# A Minibinder Against LSm8, Mutation by Mutation

The starting design was a 72-residue minibinder rich in β-strands, set against the U6 snRNA-associated Sm-like protein LSm8 from Sordariaceae. Every structure and binding outcome here rests on prediction, not measurement.

Target sequence: MSAGLVNSYLNKKVCIITVDGRTLVGTLISVDMSTNVFLQRAVERVIRSPDDDEPSAEIELGTHMIRGDTVCLVGLVDEPLDESIDWTKVKGATIGTTKH

Starting binder: SPPLFFVKAKSVDADEEKKTATAETPNGVIVEFRIDDDGRLVVRIKGRVITFTEKVKKQTVDEDNTLYFLDD

Co-folded model of the target and the binder:
Amino acid sequence: MSAGLVNSYLNKKVCIITVDGRTLVGTLISVDMSTNVFLQRAVERVIRSPDDDEPSAEIELGTHMIRGDTVCLVGLVDEPLDESIDWTKVKGATIGTTKH
Amino acid sequence: SPPLFFVKAKSVDADEEKKTATAETPNGVIVEFRIDDDGRLVVRIKGRVITFTEKVKKQTVDEDNTLYFLDD
Repeated sequence: MSAGLVNSYLNKKVCIITVDGRTLVGTLISVDMSTNVFLQRAVERVIRSPDDDEPSAEIELGTHMIRGDTVCLVGLVDEPLDESIDWTKVKGATIGTTKH
Repeated sequence: SPPLFFVKAKSVDADEEKKTATAETPNGVIVEFRIDDDGRLVVRIKGRVITFTEKVKKQTVDEDNTLYFLDD
């Protein structure tokens, strides 16, 4: 099931949330027999808390492997929308509080 | 068509009417999900909140505890 689902995302830009809370974005180029995921032109997006004065960042990782057991969520990226956003200016997490 | 998001979990407790879910990852991390009023997926993990720009309409869970978020 999971390998077949991941195959439908091949060659598409994906966003992966890891179990330690990292956000990884890149083009899905392969999934191996151990369910490791390989991304091309991957970046890690470090999205700061709204209370943090330091800007968010995109850290270039290049071709990057993610162990299957560390994957929390996989999502398809809307590339036009994603490319229109300056991710260094995005702040997102409201850690430990309910806002909205 | 494939889902917009999927989550592989050891367990999932989903409430389709409230559009919420709680999942435990295979290594024991608790992750909370909800679809907000704008149709966006909101993920809470380890004190972080991540809101995705893509819109989803429903969630479903399969027999293998894979949670899917769908735009149809």

The binder's first strand paired with a target strand, its L4 and F6 forming backbone hydrogen bonds with the target's L76 and V74. Binder P3, F6 and Y68 leaned against the target helix bearing L5 and Y9. Binder F5, V7, T25, V29, V31, I45, I50 and F52 covered a largely nonpolar surface that included target I17, V19, C72 and L73. Each variant was compared with its parent, the best design up to that point.

## Q59->F

Binder Q59, on the seventh strand, had no lasting contact with the target. With Q59->F, computed binding was essentially unaltered, and the parent was kept. The phenylalanine found no partner either, apparently lying too far from the interface to matter.

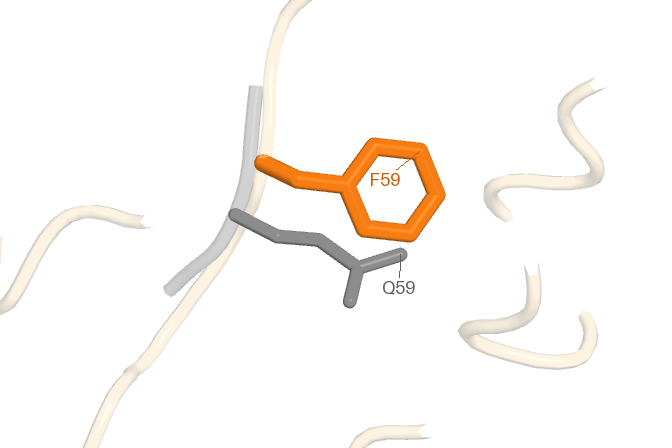
Q59->F, with the old side chain gray and the new one orange; target residues, blue in these close-ups, are too distant to appear here. Dashes in these pictures mark polar contacts in a single prediction; a bond that most other predictions lack is treated as absent in the text.

## I45->T

Binder I45, on the fifth strand, rested against target V19 and C72. The I45->T variant was predicted to bind about as strongly as the parent and was not adopted. Threonine stayed against V19 and hydrogen-bonded to its backbone, but left C72, while binder R48 lost its bond to the backbone of target G21. Gains and losses may have cancelled.

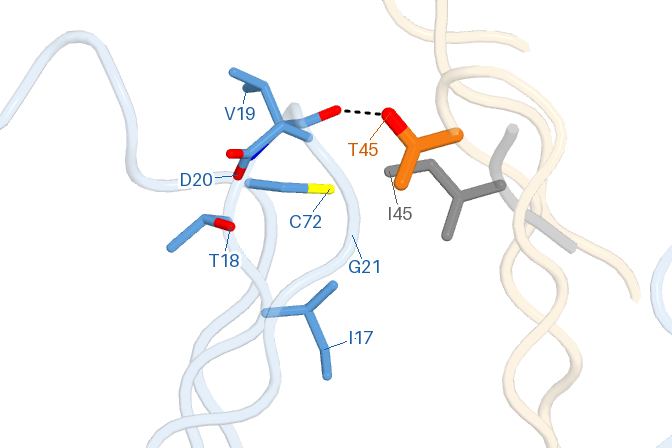
I45->T beside target I17, T18, V19, D20, G21 and C72.

## P3->M

Binder P3, in the opening loop, touched target L5 and made a backbone hydrogen bond to target Y9. P3->M was a probable impairment, so proline stayed. Methionine held no persistent contact, suggesting that the rigid proline ring had helped position the loop against the helix.

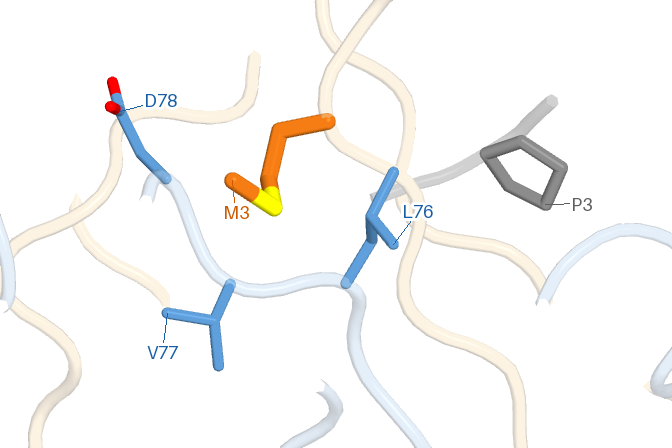
P3->M near target L76, V77 and D78, with the old binder laid onto the new pose.

## V49->S and I50->Y

On the binder's sixth strand, V49 grazed target A93 and T94, and I50 lay against target I17. Computed binding for the pair was about the same, and the parent remained.

Serine still grazed A93. Tyrosine kept I17, reached target G21 and I95, and hydrogen-bonded to the G21 backbone, while binder R48 lost its own bond there. Binder T51 and F52 also engaged I95, and binder N27 met target D69. The added contacts brought no evident advantage.

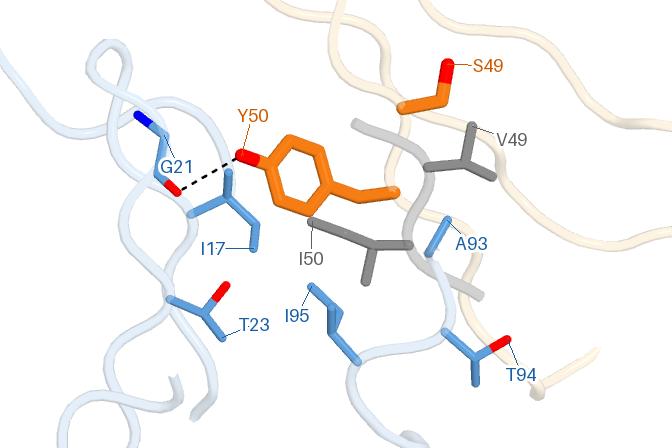
I50->Y and V49->S with target I17, G21, T23, A93, T94 and I95.

## L41->V and E54->F

Binder L41, on the fifth strand, brushed target L73, and E54, in a loop, brushed target D78. The double variant was predicted to bind less strongly than the parent and was set aside. The shorter valine no longer reached L73, and phenylalanine only skimmed target L76. Such faint contacts did not explain the decline or show which mutation caused it.

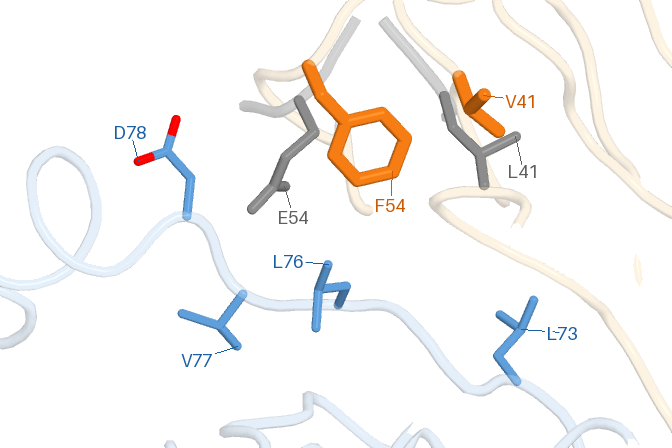
E54->F and L41->V with target L73, L76, V77 and D78.

## F6->P and R48->L

Binder F6 sat against target L5, Y9 and V74 and paired with the V74 backbone. Binder R48, on the sixth strand, hydrogen-bonded to the backbone of target G21. Together, the mutations were a probable severe impairment and were discarded.

No reliable bound arrangement emerged. Proline lacks the amide hydrogen used in strand pairing and offers no aromatic ring, making it the likelier cause, although R48->L was not tested alone.

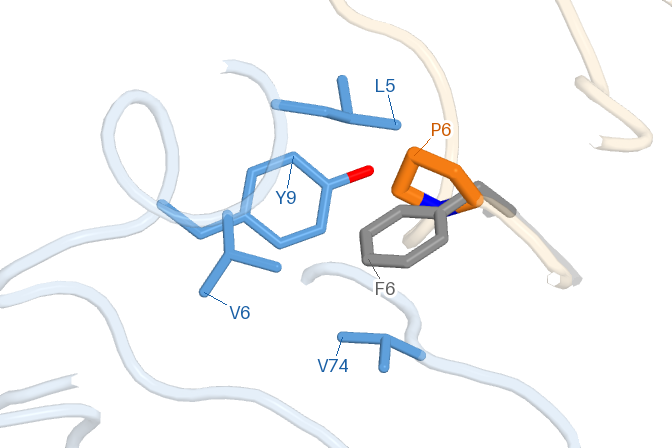
F6->P with target L5, V6, Y9 and V74, the variant laid onto the earlier design's pose.

## F5->V and D62->N

Binder F5, on the first strand, covered target L73 and G75, while D62, on the seventh, stood clear of the target. The computation gave weaker binding for the pair, and neither was retained.

Valine kept L73 but lost G75, N62 remained unengaged, and the binder settled differently. Glycine leaves room over a strand that a broad ring can fill, so the smaller side chain at position 5 was a plausible cause.

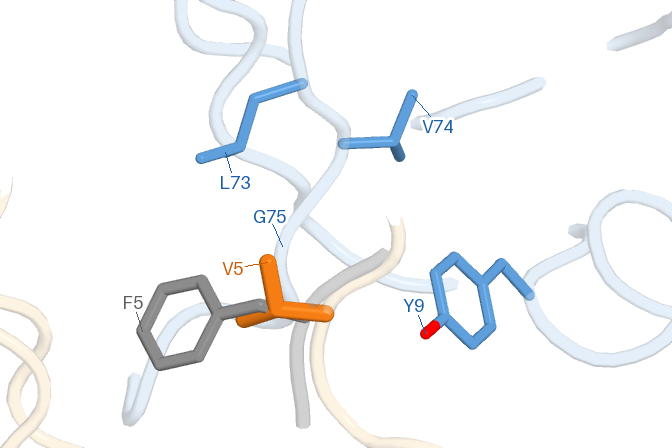
F5->V with target Y9, L73, V74 and G75.

## F6->L

This mutation changed only binder F6, whose ring lay among target L5, Y9 and V74. The variant was expected to bind less strongly than the parent, and phenylalanine stayed.

Leucine preserved the backbone pairing with V74 and touched target M1 and Y9, but lost side-chain contact with L5 and V74 as the binder moved. Being hydrophobic was apparently not enough, and shape seemed to matter too.

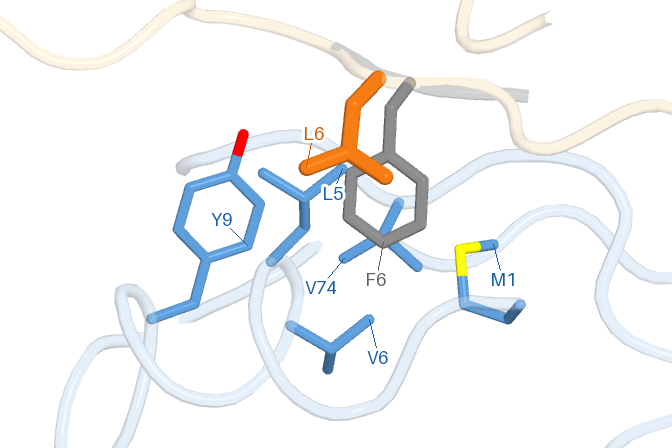
F6->L with target M1, L5, V6, Y9 and V74.

## E54->Q

Binder E54 made only glancing contact with target D78. E54->Q was a probable improvement, and this variant became the parent.

Glutamine hydrogen-bonded to the backbone of target L76 and D78 and lay against V77 and D78. Binder R44 and T53 also reached target I95 and I85, respectively. The amide probably helped by removing a negative charge near an aspartate and supplying a hydrogen-bond donor, which neither glutamate nor the earlier phenylalanine side chain offered.

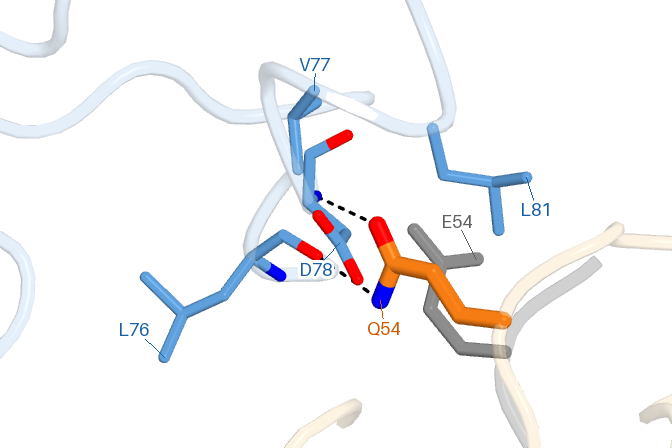
E54->Q with target L76, V77, D78 and L81.

## F52->K and Q54->D

Binder F52, on the sixth strand, now covered target C15, I17 and L73, and Q54 held the target's L76–D78 stretch. Computed binding was far weaker with the two mutations, which were dropped.

Neither new residue stayed in touch with the target, the binder was displaced, and its T53 left target I85. Lysine brought charge to a nonpolar patch, and aspartate restored an acid near D78. Either could have done harm.

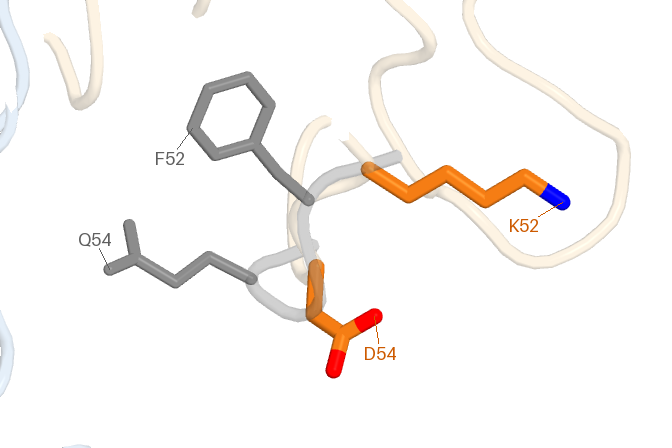
F52->K and Q54->D, with the old binder laid onto the new pose and no target residue near enough to draw.

## K8->P

Binder K8, on the first strand, lightly touched target S2, T35 and C72. The K8->P variant was predicted to bind more strongly than the parent and replaced it, carrying Q54 along.

Proline merely brushed target V71 and C72, and binder R44, F52 and T53 lost their respective contacts with target I95, C15 and I85. The contacts did not account for the gain, though proline may have fixed the backbone in a favorable shape.

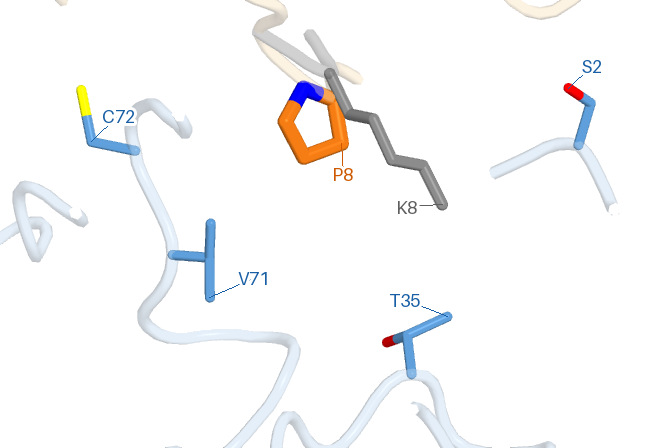
K8->P with target S2, T35, V71 and C72.

## P8->I

Binder P8 had only a light hold on target V71 and C72. P8->I was a probable impairment, and proline remained.

Isoleucine pressed against target S2 and V71 and paired with the C72 backbone. Binder F6 gained target V6, and binder R48 bonded to G21 again. However, binder I45 lost C72 and F52 lost L73. Closer local contact may have come at the expense of the neighboring hydrophobic surface.

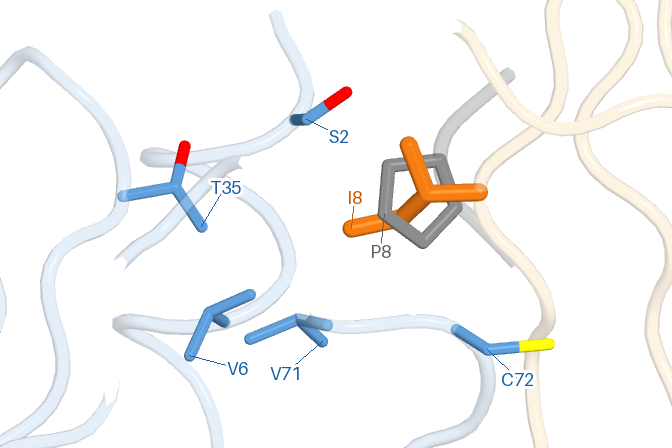
P8->I with target S2, V6, T35, V71 and C72.

## L4->I and D71->P

Binder L4 paired through its backbone with target L76, while D71, near the binder's end, had no regular partner. Weaker binding was computed for the pair, and the parent stood.

Isoleucine kept the pairing and P71 stayed unengaged. Binder F6, R48 and Q54 even added contacts with target V6, G21 and L76, respectively, leaving the decline unexplained.

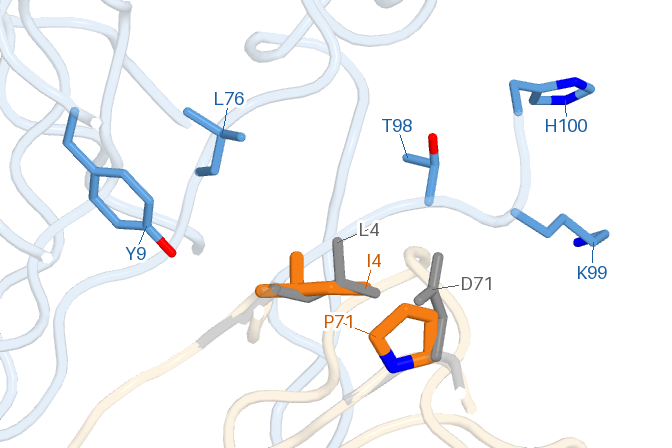
L4->I and D71->P with target Y9, L76, T98, K99 and H100.

## T53->P

Binder T53, in a loop, hydrogen-bonded to the backbone of target G96 through both its main chain and its side chain. The variant was predicted to bind about as well as the parent and was not carried forward.

Proline gave up that bonding and just grazed target L81, while binder Q54 gained a bond to the L76 backbone. The link to G96 seemed dispensable, or was compensated.

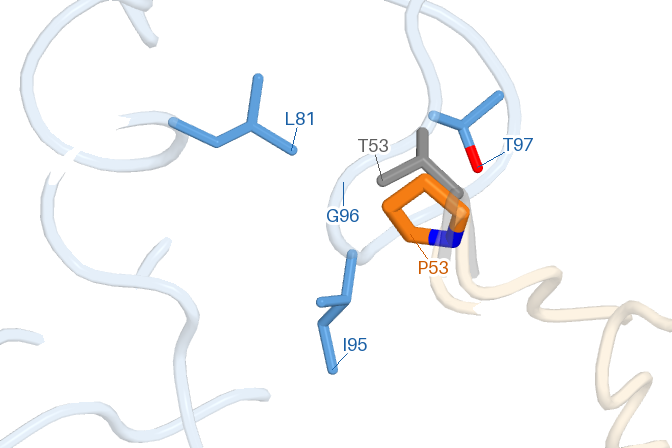
T53->P with target L81, I95, G96 and T97.

## F6->Y and K46->Q

Binder F6 now touched target M1, L5, Y9 and V74, and K46, in a loop, skimmed target V19. The combination was a probable impairment and was not kept.

Tyrosine retained Y9, V74 and the backbone pairing, but exchanged M1 and L5 for target V6. Q46 only brushed target V19 and D20. The added hydroxyl may have fitted poorly among nonpolar neighbors, although the two mutations were not separated.

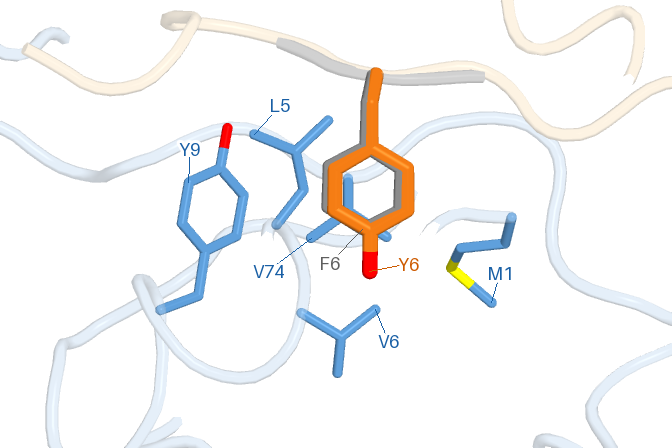
F6->Y with target M1, L5, V6, Y9 and V74.

## P2->L and T25->L

Binder P2, in the opening loop, lay against target S8 and Y9, and T25, on the third strand, against target V19. Tighter binding was computed for the pair, and this variant became the parent.

L2 extended to target K12, and L25 covered C72 as well as V19. Binder F6 gained target V6, and binder R48 settled against G21. Meanwhile, binder P3 left target L5, V29 left V19, and N27 lost a bond to the backbone of target D69. Both leucines plausibly buried more nonpolar surface, but neither could be credited alone.

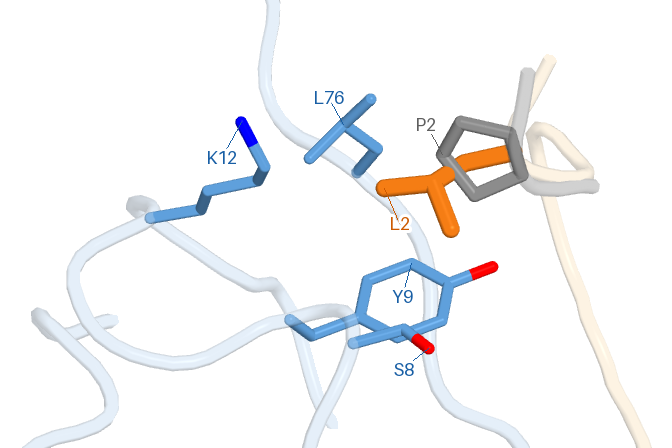
P2->L with target S8, Y9, K12 and L76.

## L2->H

Binder L2 spanned target S8, Y9 and K12. The L2->H variant was predicted to bind far less strongly than the parent, so leucine stayed.

Histidine kept Y9 and touched target L76, but abandoned S8 and K12. Its flat, polar ring probably suited the helix surface less well than the aliphatic side chains of leucine or proline.

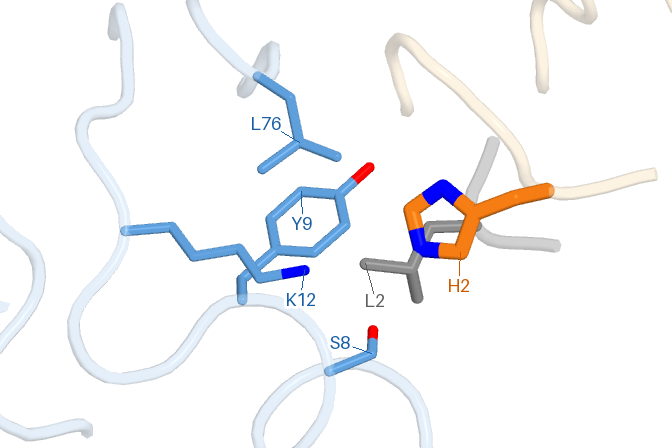
L2->H with target S8, Y9, K12 and L76.

## N27->W and V43->Y

Binder N27, in a loop, rested on target V19, and V43, on the fifth strand, grazed target L73. The pair was a probable severe impairment and was set aside.

Tryptophan moved to target D69, as did binder P26, and tyrosine met target I17. Binder I45, R48 and I50 lost target C72, G21 and I17, respectively. One or both bulky rings may have crowded out established contacts.

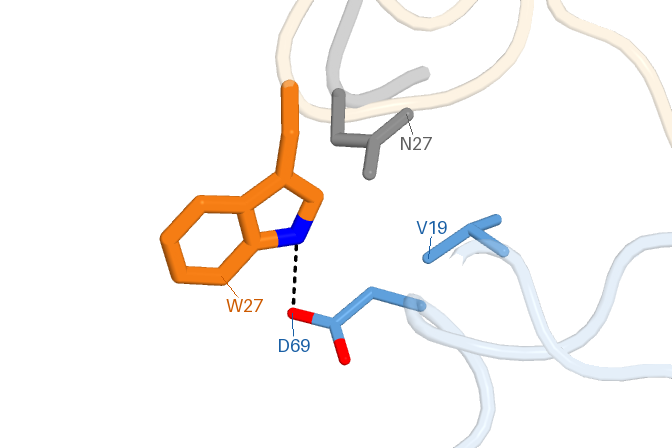
N27->W with target V19 and D69.

## F6->L with L2, P8, L25 and Q54

In this parent, binder F6 touched target M1, L5, V6, Y9 and V74. Computed binding for F6->L was far weaker, and phenylalanine was retained.

Leucine kept L5, V6, Y9 and the backbone pairing, but lost side-chain contact with M1 and V74. Binder P8 left M1 and L25 left target V19, although N27 regained its bond to target D69. As before, leucine appeared unable to bridge the helix and V74.

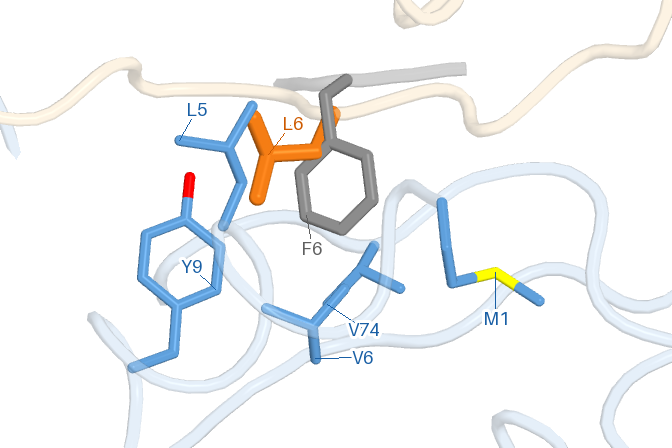
F6->L with target M1, L5, V6, Y9 and V74.

## The Best Design and What LSm8 Favored

The best design carried P2->L, K8->P, T25->L and E54->Q. It was predicted to bind far better than the start, through a confidently modelled interface.

Final binder: SLPLFFVPAKSVDADEEKKTATAELPNGVIVEFRIDDDGRLVVRIKGRVITFTQKVKKQTVDEDNTLYFLDD

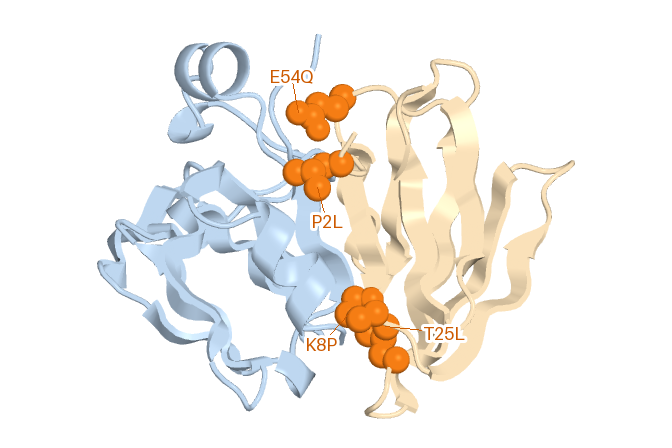
The final complex, with the target pale blue, the binder pale orange and the side chains that differ from the start as orange spheres.

The predictions favored a binder whose first strand paired with target V74 and L76, with phenylalanine at position 6 filling the space between that strand and the helix. They favored leucine at binder position 2 along target S8, Y9 and K12, and proline at positions 3 and 8. Nonpolar side chains, including binder F5, L25 and F52, suited the surface formed by target I17, V19, C72, L73 and G75, though evidence for those residues came from paired mutations. Binder positions 45 and 50 tolerated hydroxyl-bearing replacements. At position 54, a neutral amide able to bond to the target's L76 backbone did best.

The predictions argued against leucine at binder position 6, histidine at 2, methionine at 3, isoleucine at 8 and an acid at 54. Less certainly, they discouraged proline or tyrosine at 6, a small side chain at 5, charge at 52, and bulky rings at 27 and 43 together.